Editing a minibinder against ribosomal protein uL23

The target is the archaeal large ribosomal subunit protein uL23.

Target sequence: MNSNDIIYYPLMTESASLMVEMDNKLIFIVNLKAHKNDIKRAVEELYDVKVQKVTLLITPQGEKKAFVKLQPDFKASDVAIKLGLL

Starting binder sequence: SREKREAIERKYEERMRRLDEQYDRQIAEAAARGDGDGVENLRRDREVIRDDIREDREEELAQ

Predicted structure:
Amino acid sequence: MNSNDIIYYPLMTESASLMVEMDNKLIFIVNLKAHKNDIKRAVEELYDVKVQKVTLLITPQGEKKAFVKLQPDFKASDVAIKLGLL
Amino acid sequence: SREKREAIERKYEERMRRLDEQYDRQIAEAAARGDGDGVENLRRDREVIRDDIREDREEELAQ
């Protein structure tokens, strides 16, 4: 499973922006079959960052959300700008 | 040390307070427009993030 099959799209919600600002985290909708290590690898490859931690949530709609915290040396805001999250 | 532990605890208390404030506002707005599914989704997301912040706190205290 390559990185394009793992990461579907970033969330653009107010809550996602808060997480970028407050906690150096990005939120993605990801493939249901993807595990934490798959998501870590995909984000690191796609955005040239280092990931500290991945937390997962399955929504009532059946989507998998990934909360991806970056290592302190990397700014989630820089990635958010690349993604058009502002 | 006690001073370092207390500083870590204050940091995570502040993050939790900021999280709760933002989510309380978003939940109140969703409720005001009758978006019950939105309220439920916001509450669930908040609980996951609260647990994640608690985990980060524990990891830092263990250092």

All effects on binding are judged from computed structures of the complex and how their interfaces rate, not from measurements.

1. What does Y23N do, replacing an aromatic ring in the binder's first helix with a small amide? It performs about the same as the starting design in silico. Neither version settles into a reliable position on the target, so there are no contacts to compare. The starting design remains the incumbent, the best design so far and the one on which the next edit is made.

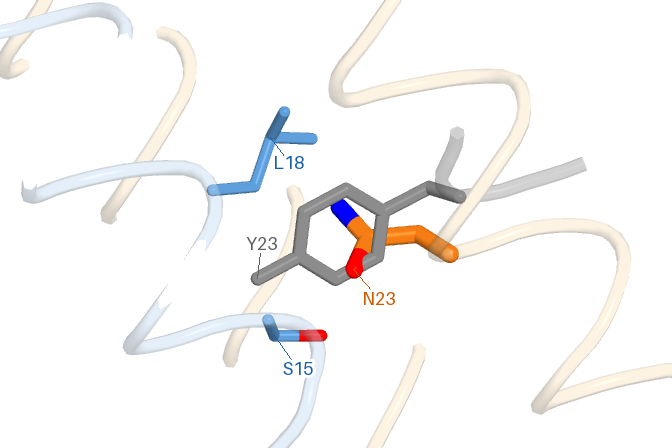
Binder edit Y23N is shown with the old side chain in gray, the new one in orange, and target residues S15 and L18 in blue. These views use one predicted model apiece and draw its polar contacts as dashes; some don't hold up in repeat predictions, and the text doesn't count them.

2. Does it matter if E55D shortens an acidic side chain in the binder's second helix? Predicted binding is essentially unchanged. The edit keeps the negative charge and draws it closer to the backbone, but the binder's placement is as uncertain as before. The incumbent stays.

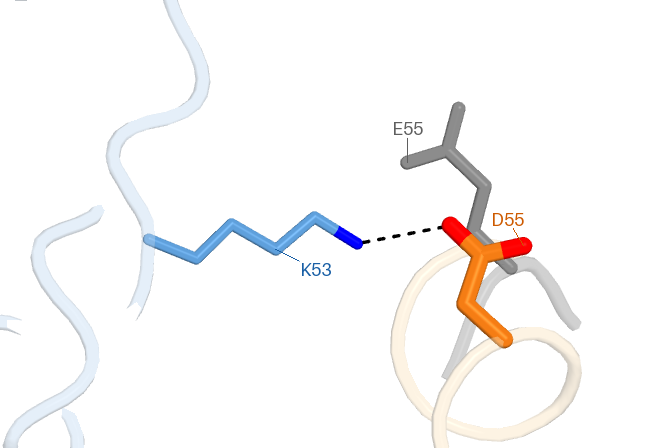
Binder edit E55D is shown with target residue K53.

3. How does the binder fare with I49V, which trims a hydrophobic side chain in the second helix? It comes out about level with the incumbent in silico. Valine is branched like isoleucine and one carbon smaller. With no dependable model of either complex, the step says little about what this position needs, and the edit is dropped.

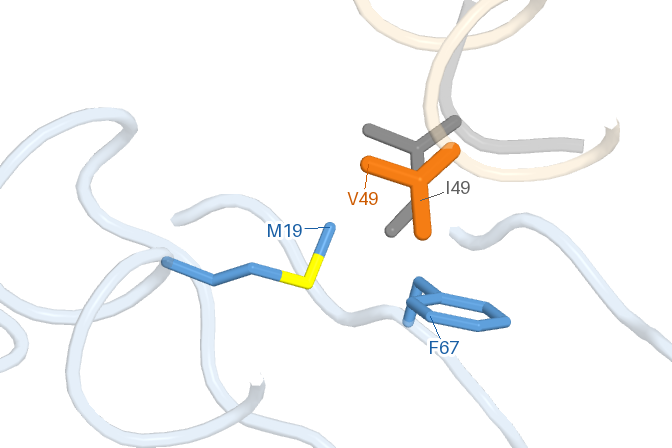
Binder edit I49V is shown with target residues M19 and F67.

4. What happens when D45E lengthens an acidic side chain in the second helix? The edit is predicted to stabilize the complex greatly. With aspartate the binder has no well-defined placement, whereas with glutamate it docks, and E45 forms a salt bridge with target K65 while lying against target L57 and F67. The extra methylene group probably lets the carboxylate reach the lysine and offers more nonpolar surface to the leucine and phenylalanine. D45E is carried forward in the new incumbent.

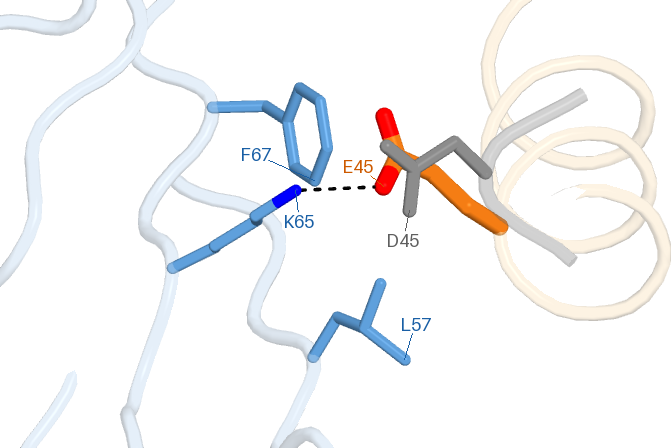
Binder edit D45E is shown with target residues L57, K65 and F67.

5. What follows from D52S, which puts a small neutral hydroxyl in place of a charge farther along the second helix? This design underperforms the incumbent by a wide margin in silico. Binder D52 forms salt bridges with target K25 and K53, a backbone hydrogen bond with K53, and a hydrogen bond and close packing with target T55. Serine still hydrogen-bonds to the lysines but gives up the charge pairing and the T55 contacts. Elsewhere, binder R18 leaves target L18, and binder D56 loses its contacts with target K25 and K69. A neutral hydrogen bond seems a poor substitute for an acid in this lysine-rich area, so D52 stays.

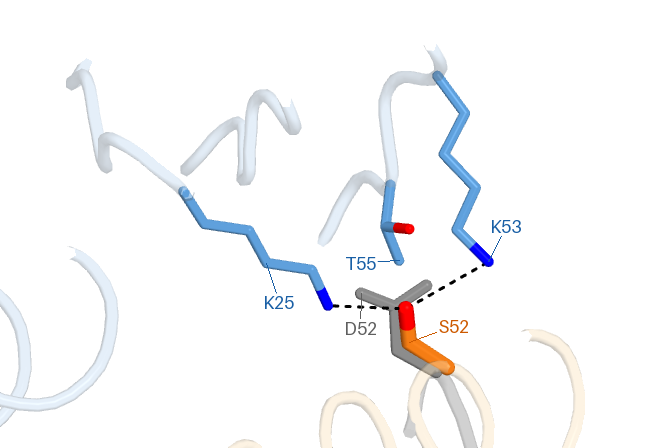
Binder edit D52S is shown with target residues K25, K53 and T55.

6. And what of D52Q, a longer neutral side chain at the same position? It is predicted to impair binding, though less severely than serine. Glutamine hydrogen-bonds to target K25 and rests against target T55 and F67, but it cannot form salt bridges. Binder Y23 gains contact with target S15 as binder Q22 loses it, and binder R18 and D56 no longer pack against target L18 and K69, respectively. The glutamine's own packing may make up for part of the missing charge. The incumbent is unchanged.

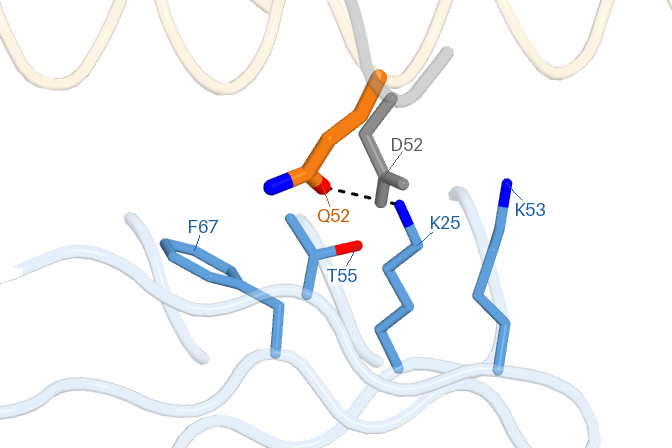
Binder edit D52Q is shown with target residues K25, K53, T55 and F67.

7. What is the effect of E45K, a charge reversal in the second helix? It is predicted to destabilize the complex severely. The glutamate pairs with target K65 and packs against target L57 and F67, while the lysine version cannot be placed reliably at all. Repulsion from K65 is a likely cause. Since the short aspartate also gives no settled complex, the position appears to need reach and negative charge together. E45 is kept.

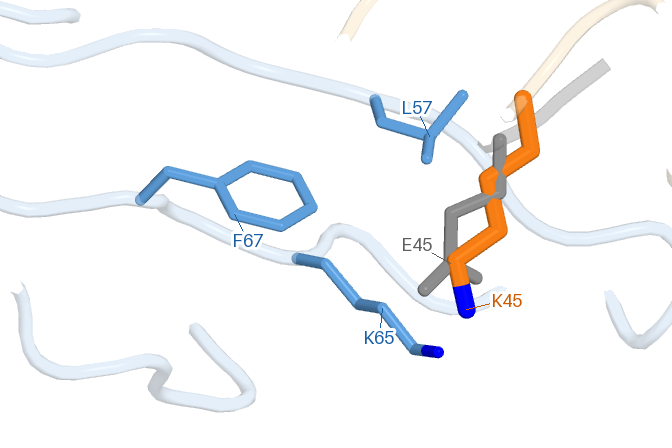
Binder edit E45K is shown with target residues L57, K65 and F67.

8. How does R15H, which exchanges a long basic side chain in the first helix for a compact ring, compare with the incumbent? The two perform about equally in silico. Arginine forms a salt bridge with target D23, lies against target M22 and hydrogen-bonds to that methionine's backbone. Histidine instead packs against target L18, M22 and D23, while binder Q22 loses touch with target S15. The added packing may offset the lost polar contacts. With no clear gain, the incumbent keeps R15.

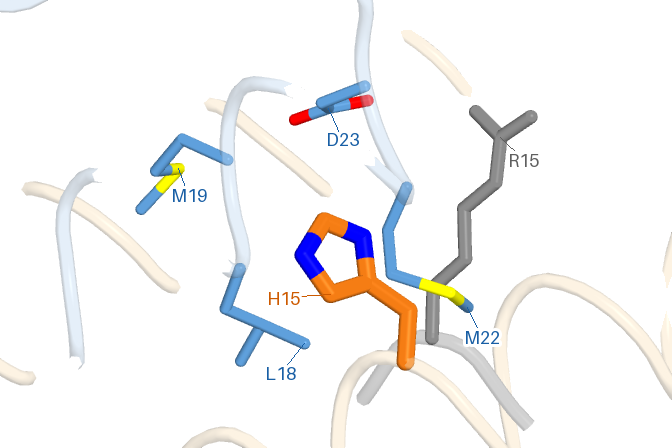
Binder edit R15H is shown with target residues L18, M19, M22 and D23.

9. What comes of D52P, which places a proline within the second helix? Binding is predicted to be badly impaired. Aspartate engages target K25, K53 and T55, but with proline the binder no longer has a trustworthy docked position. Like serine and glutamine, proline removes the charge. It also lacks the backbone amide hydrogen that a helix uses for hydrogen bonding, so it may distort the helix as well. The edit is discarded.

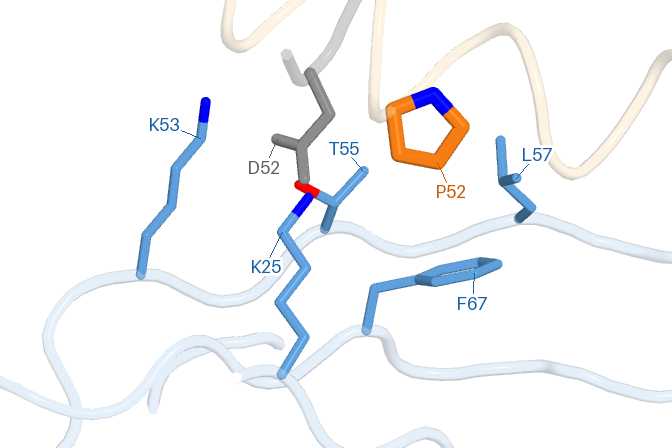
Binder edit D52P is shown with target residues K25, K53, T55, L57 and F67.

10. What does Q26F do, turning a polar amide in the first helix into an aromatic ring? The new design far outperforms the incumbent in silico. Glutamine offers a hydrogen bond to target S15, whereas phenylalanine lies across E14, S15 and L18 of a target helix. Binder L19 now meets target M22, and binder Y23 meets S15. There are apparent costs: binder Q22 withdraws from E14 and S15, binder N41 leaves target P60, and binder R15 comes near the like charge of target K69. The broad ring probably covers enough of the target helix, including the carbon portions of its polar residues, to outweigh them. The incumbent now carries D45E and Q26F.

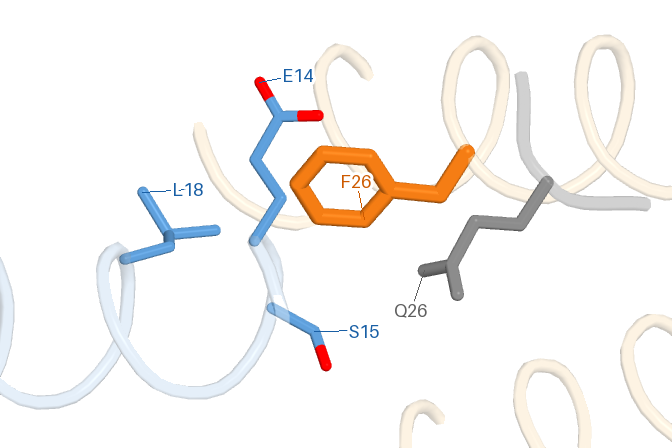
Binder edit Q26F is shown with target residues E14, S15 and L18.

11. What if D56G removes a side chain late in the second helix? The complex is predicted to be destabilized. In the incumbent, binder D56 sits near the like charge of target D23 but forms salt bridges with target K53 and K69. Glycine makes no lasting contact, and the packing of binder R15 against target M22 and of binder D52 against target T55 also disappears. The salt bridges seem worth more than relief from the repulsion, and glycine's flexibility may also loosen the helix. D56 stays.

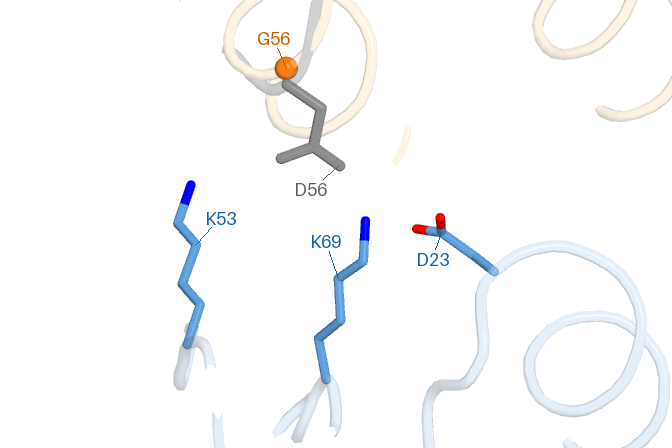
Binder edit D56G is shown with target residues D23, K53 and K69.

12. Does L19I, which exchanges one isomer for another in the first helix, make a difference? It underperforms the incumbent in silico. Leucine and isoleucine each rest against target M22, so the contacts do not explain the result. One possibility is that isoleucine, which branches next to the backbone, sits less comfortably in a helix. The incumbent keeps L19.

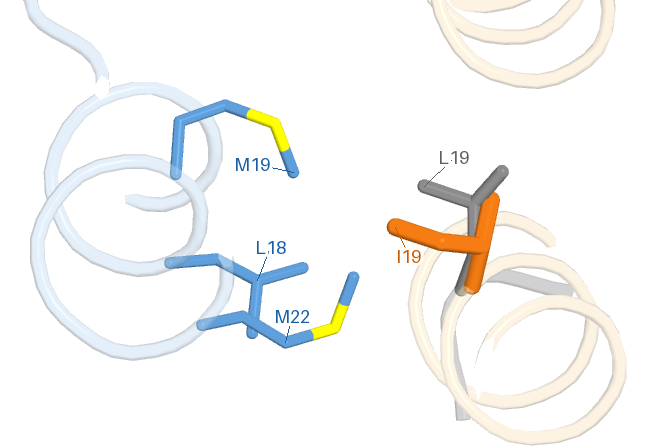
Binder edit L19I is shown with target residues L18, M19 and M22.

13. How does the design respond to V48L, a larger hydrophobic residue in the second helix? The edit is predicted to impair binding sharply. Valine sits against target L57 and F67, while leucine keeps F67 but exchanges L57 for target T55. Target S15 also loses its packing with binder Y23 and its hydrogen bond with binder E45. Changes on both binder helices suggest that the extra bulk nudges the whole binder out of position. V48 is retained.

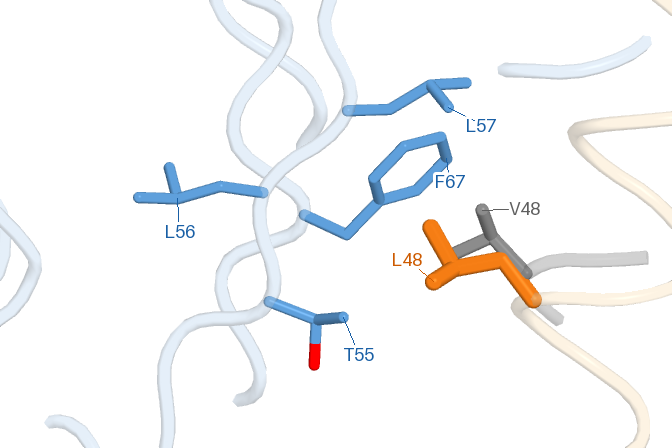
Binder edit V48L is shown with target residues T55, L56, L57 and F67.

14. What results from N41S, which shortens a polar side chain early in the second helix? In silico, the variant underperforms the incumbent. Asparagine hydrogen-bonds to Q61 in a target loop, whereas serine touches target P60 and hydrogen-bonds to target K65. Binder R44 gains a hydrogen bond to the backbone of target I58, and binder E45 gains packing against target L57, but binder V48 loses target F67. The new contacts apparently do not repay the losses at Q61 and F67, although this step cannot tell which loss matters more. N41 stays.

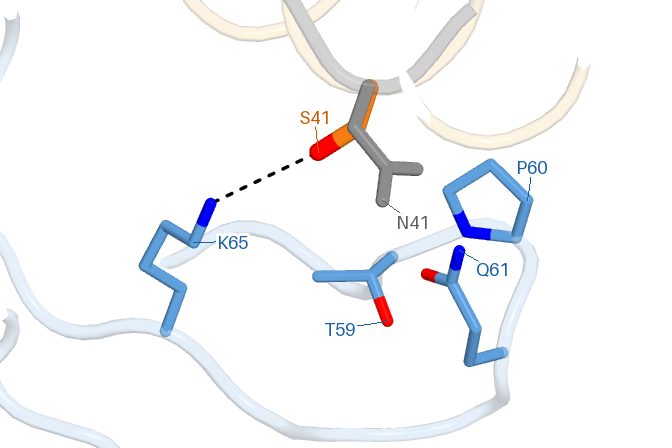
Binder edit N41S is shown with target residues T59, P60, Q61 and K65.

15. What happens when F26E puts an acid in place of the first helix's phenylalanine? A large destabilization of the complex is predicted. The ring's packing across target E14, S15 and L18 gives way to hydrogen bonds with the side chain and backbone of S15. Binder Q22 picks up contacts with E14 and S15, and binder N41 with target P60. However, binder L19 and Y23 lose their packing against target M22 and L18, respectively, and binder R25 loses its salt bridge with E14. As with the original glutamine, hydrogen bonding to S15 seems less useful than covering the surface, and an acid near E14 may add repulsion. The incumbent stands.

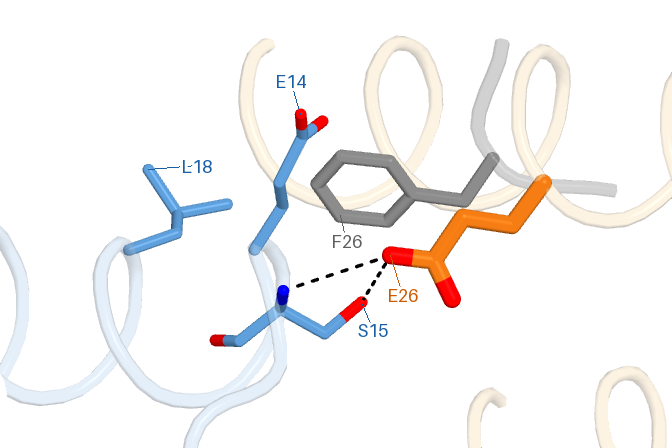
Binder edit F26E is shown with target residues E14, S15 and L18.

16. How about F26L, which keeps that position hydrophobic without a ring? It underperforms the incumbent heavily in silico. Leucine still lies against target E14 and S15 but does not reach target L18. Hydrophobic character alone thus seems insufficient, and the size and flat shape of phenylalanine probably matter. Of the residues tried here, only phenylalanine contacts L18, and it is kept.

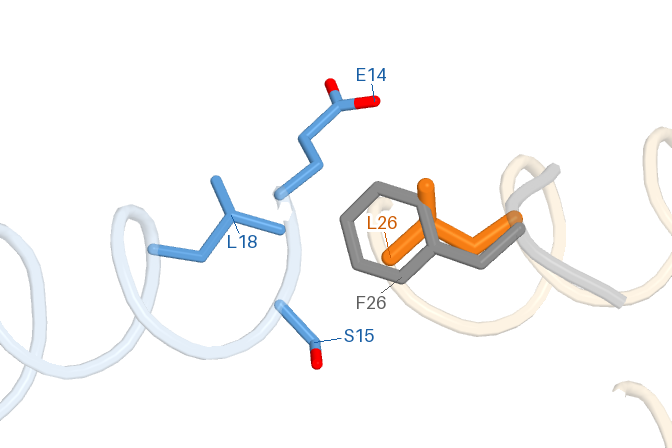
Binder edit F26L is shown with target residues E14, S15 and L18.

17. What is the effect of I49N, which makes a hydrophobic position in the second helix polar? The predicted stability of the complex hardly moves. Isoleucine packs against target M19 and F67, while asparagine keeps M19, gives up F67 and hydrogen-bonds to target K25. Binder D52 meanwhile loses its contacts with target T55 and comes near the like charge of target D23. The new hydrogen bond may roughly balance these costs. The edit is not carried forward.

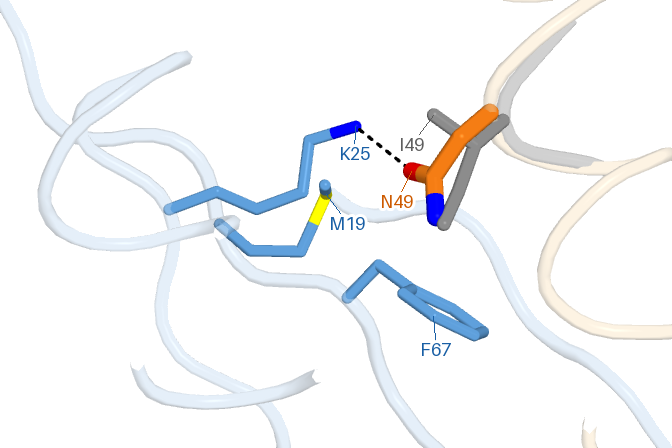
Binder edit I49N is shown with target residues M19, K25 and F67.

The best design overall is the incumbent from step 10, carrying D45E and Q26F. It far outperforms the starting design in silico, and its interface is predicted with confidence.

Final binder sequence: SREKREAIERKYEERMRRLDEQYDRFIAEAAARGDGDGVENLRREREVIRDDIREDREEELAQ

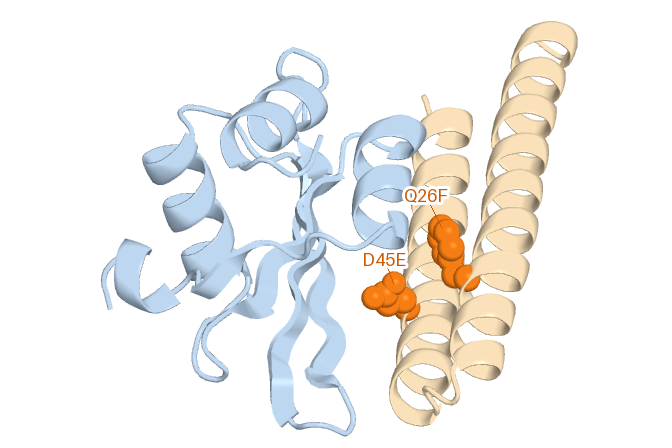
The whole final complex is shown with the target in pale blue, the binder in pale orange, and the side chains changed by Q26F and D45E as orange spheres.

What does this target want from a binder? On the binder's first helix, the predictions favor a large aromatic side chain at position 26 that spans target E14, S15 and L18, along with leucine at position 19 against target M22. In the final model, binder Y23 adds packing, and binder R15, R18 and R25 pair with target D23, E21 and E14, respectively. None of these supporting contacts is shown to be essential, and histidine does about as well at position 15.

On the second helix, the predictions favor acids facing the target's lysines: glutamate at position 45 for K65, aspartate at 52 for K25 and nearby T55, and aspartate at 56 for K53 and K69. They also favor a compact valine at 48 against target L57 and F67, and asparagine at 41 for target Q61. Position 49 accepts either isoleucine or asparagine.

The predictions argue against shortening the binder's acid at 45 or reversing its charge, removing the charge at 52 or 56, and placing proline at 52. They also disfavor leucine at 48, isoleucine at 19 and serine at 41, as well as a polar or smaller aliphatic side chain in place of the ring at 26.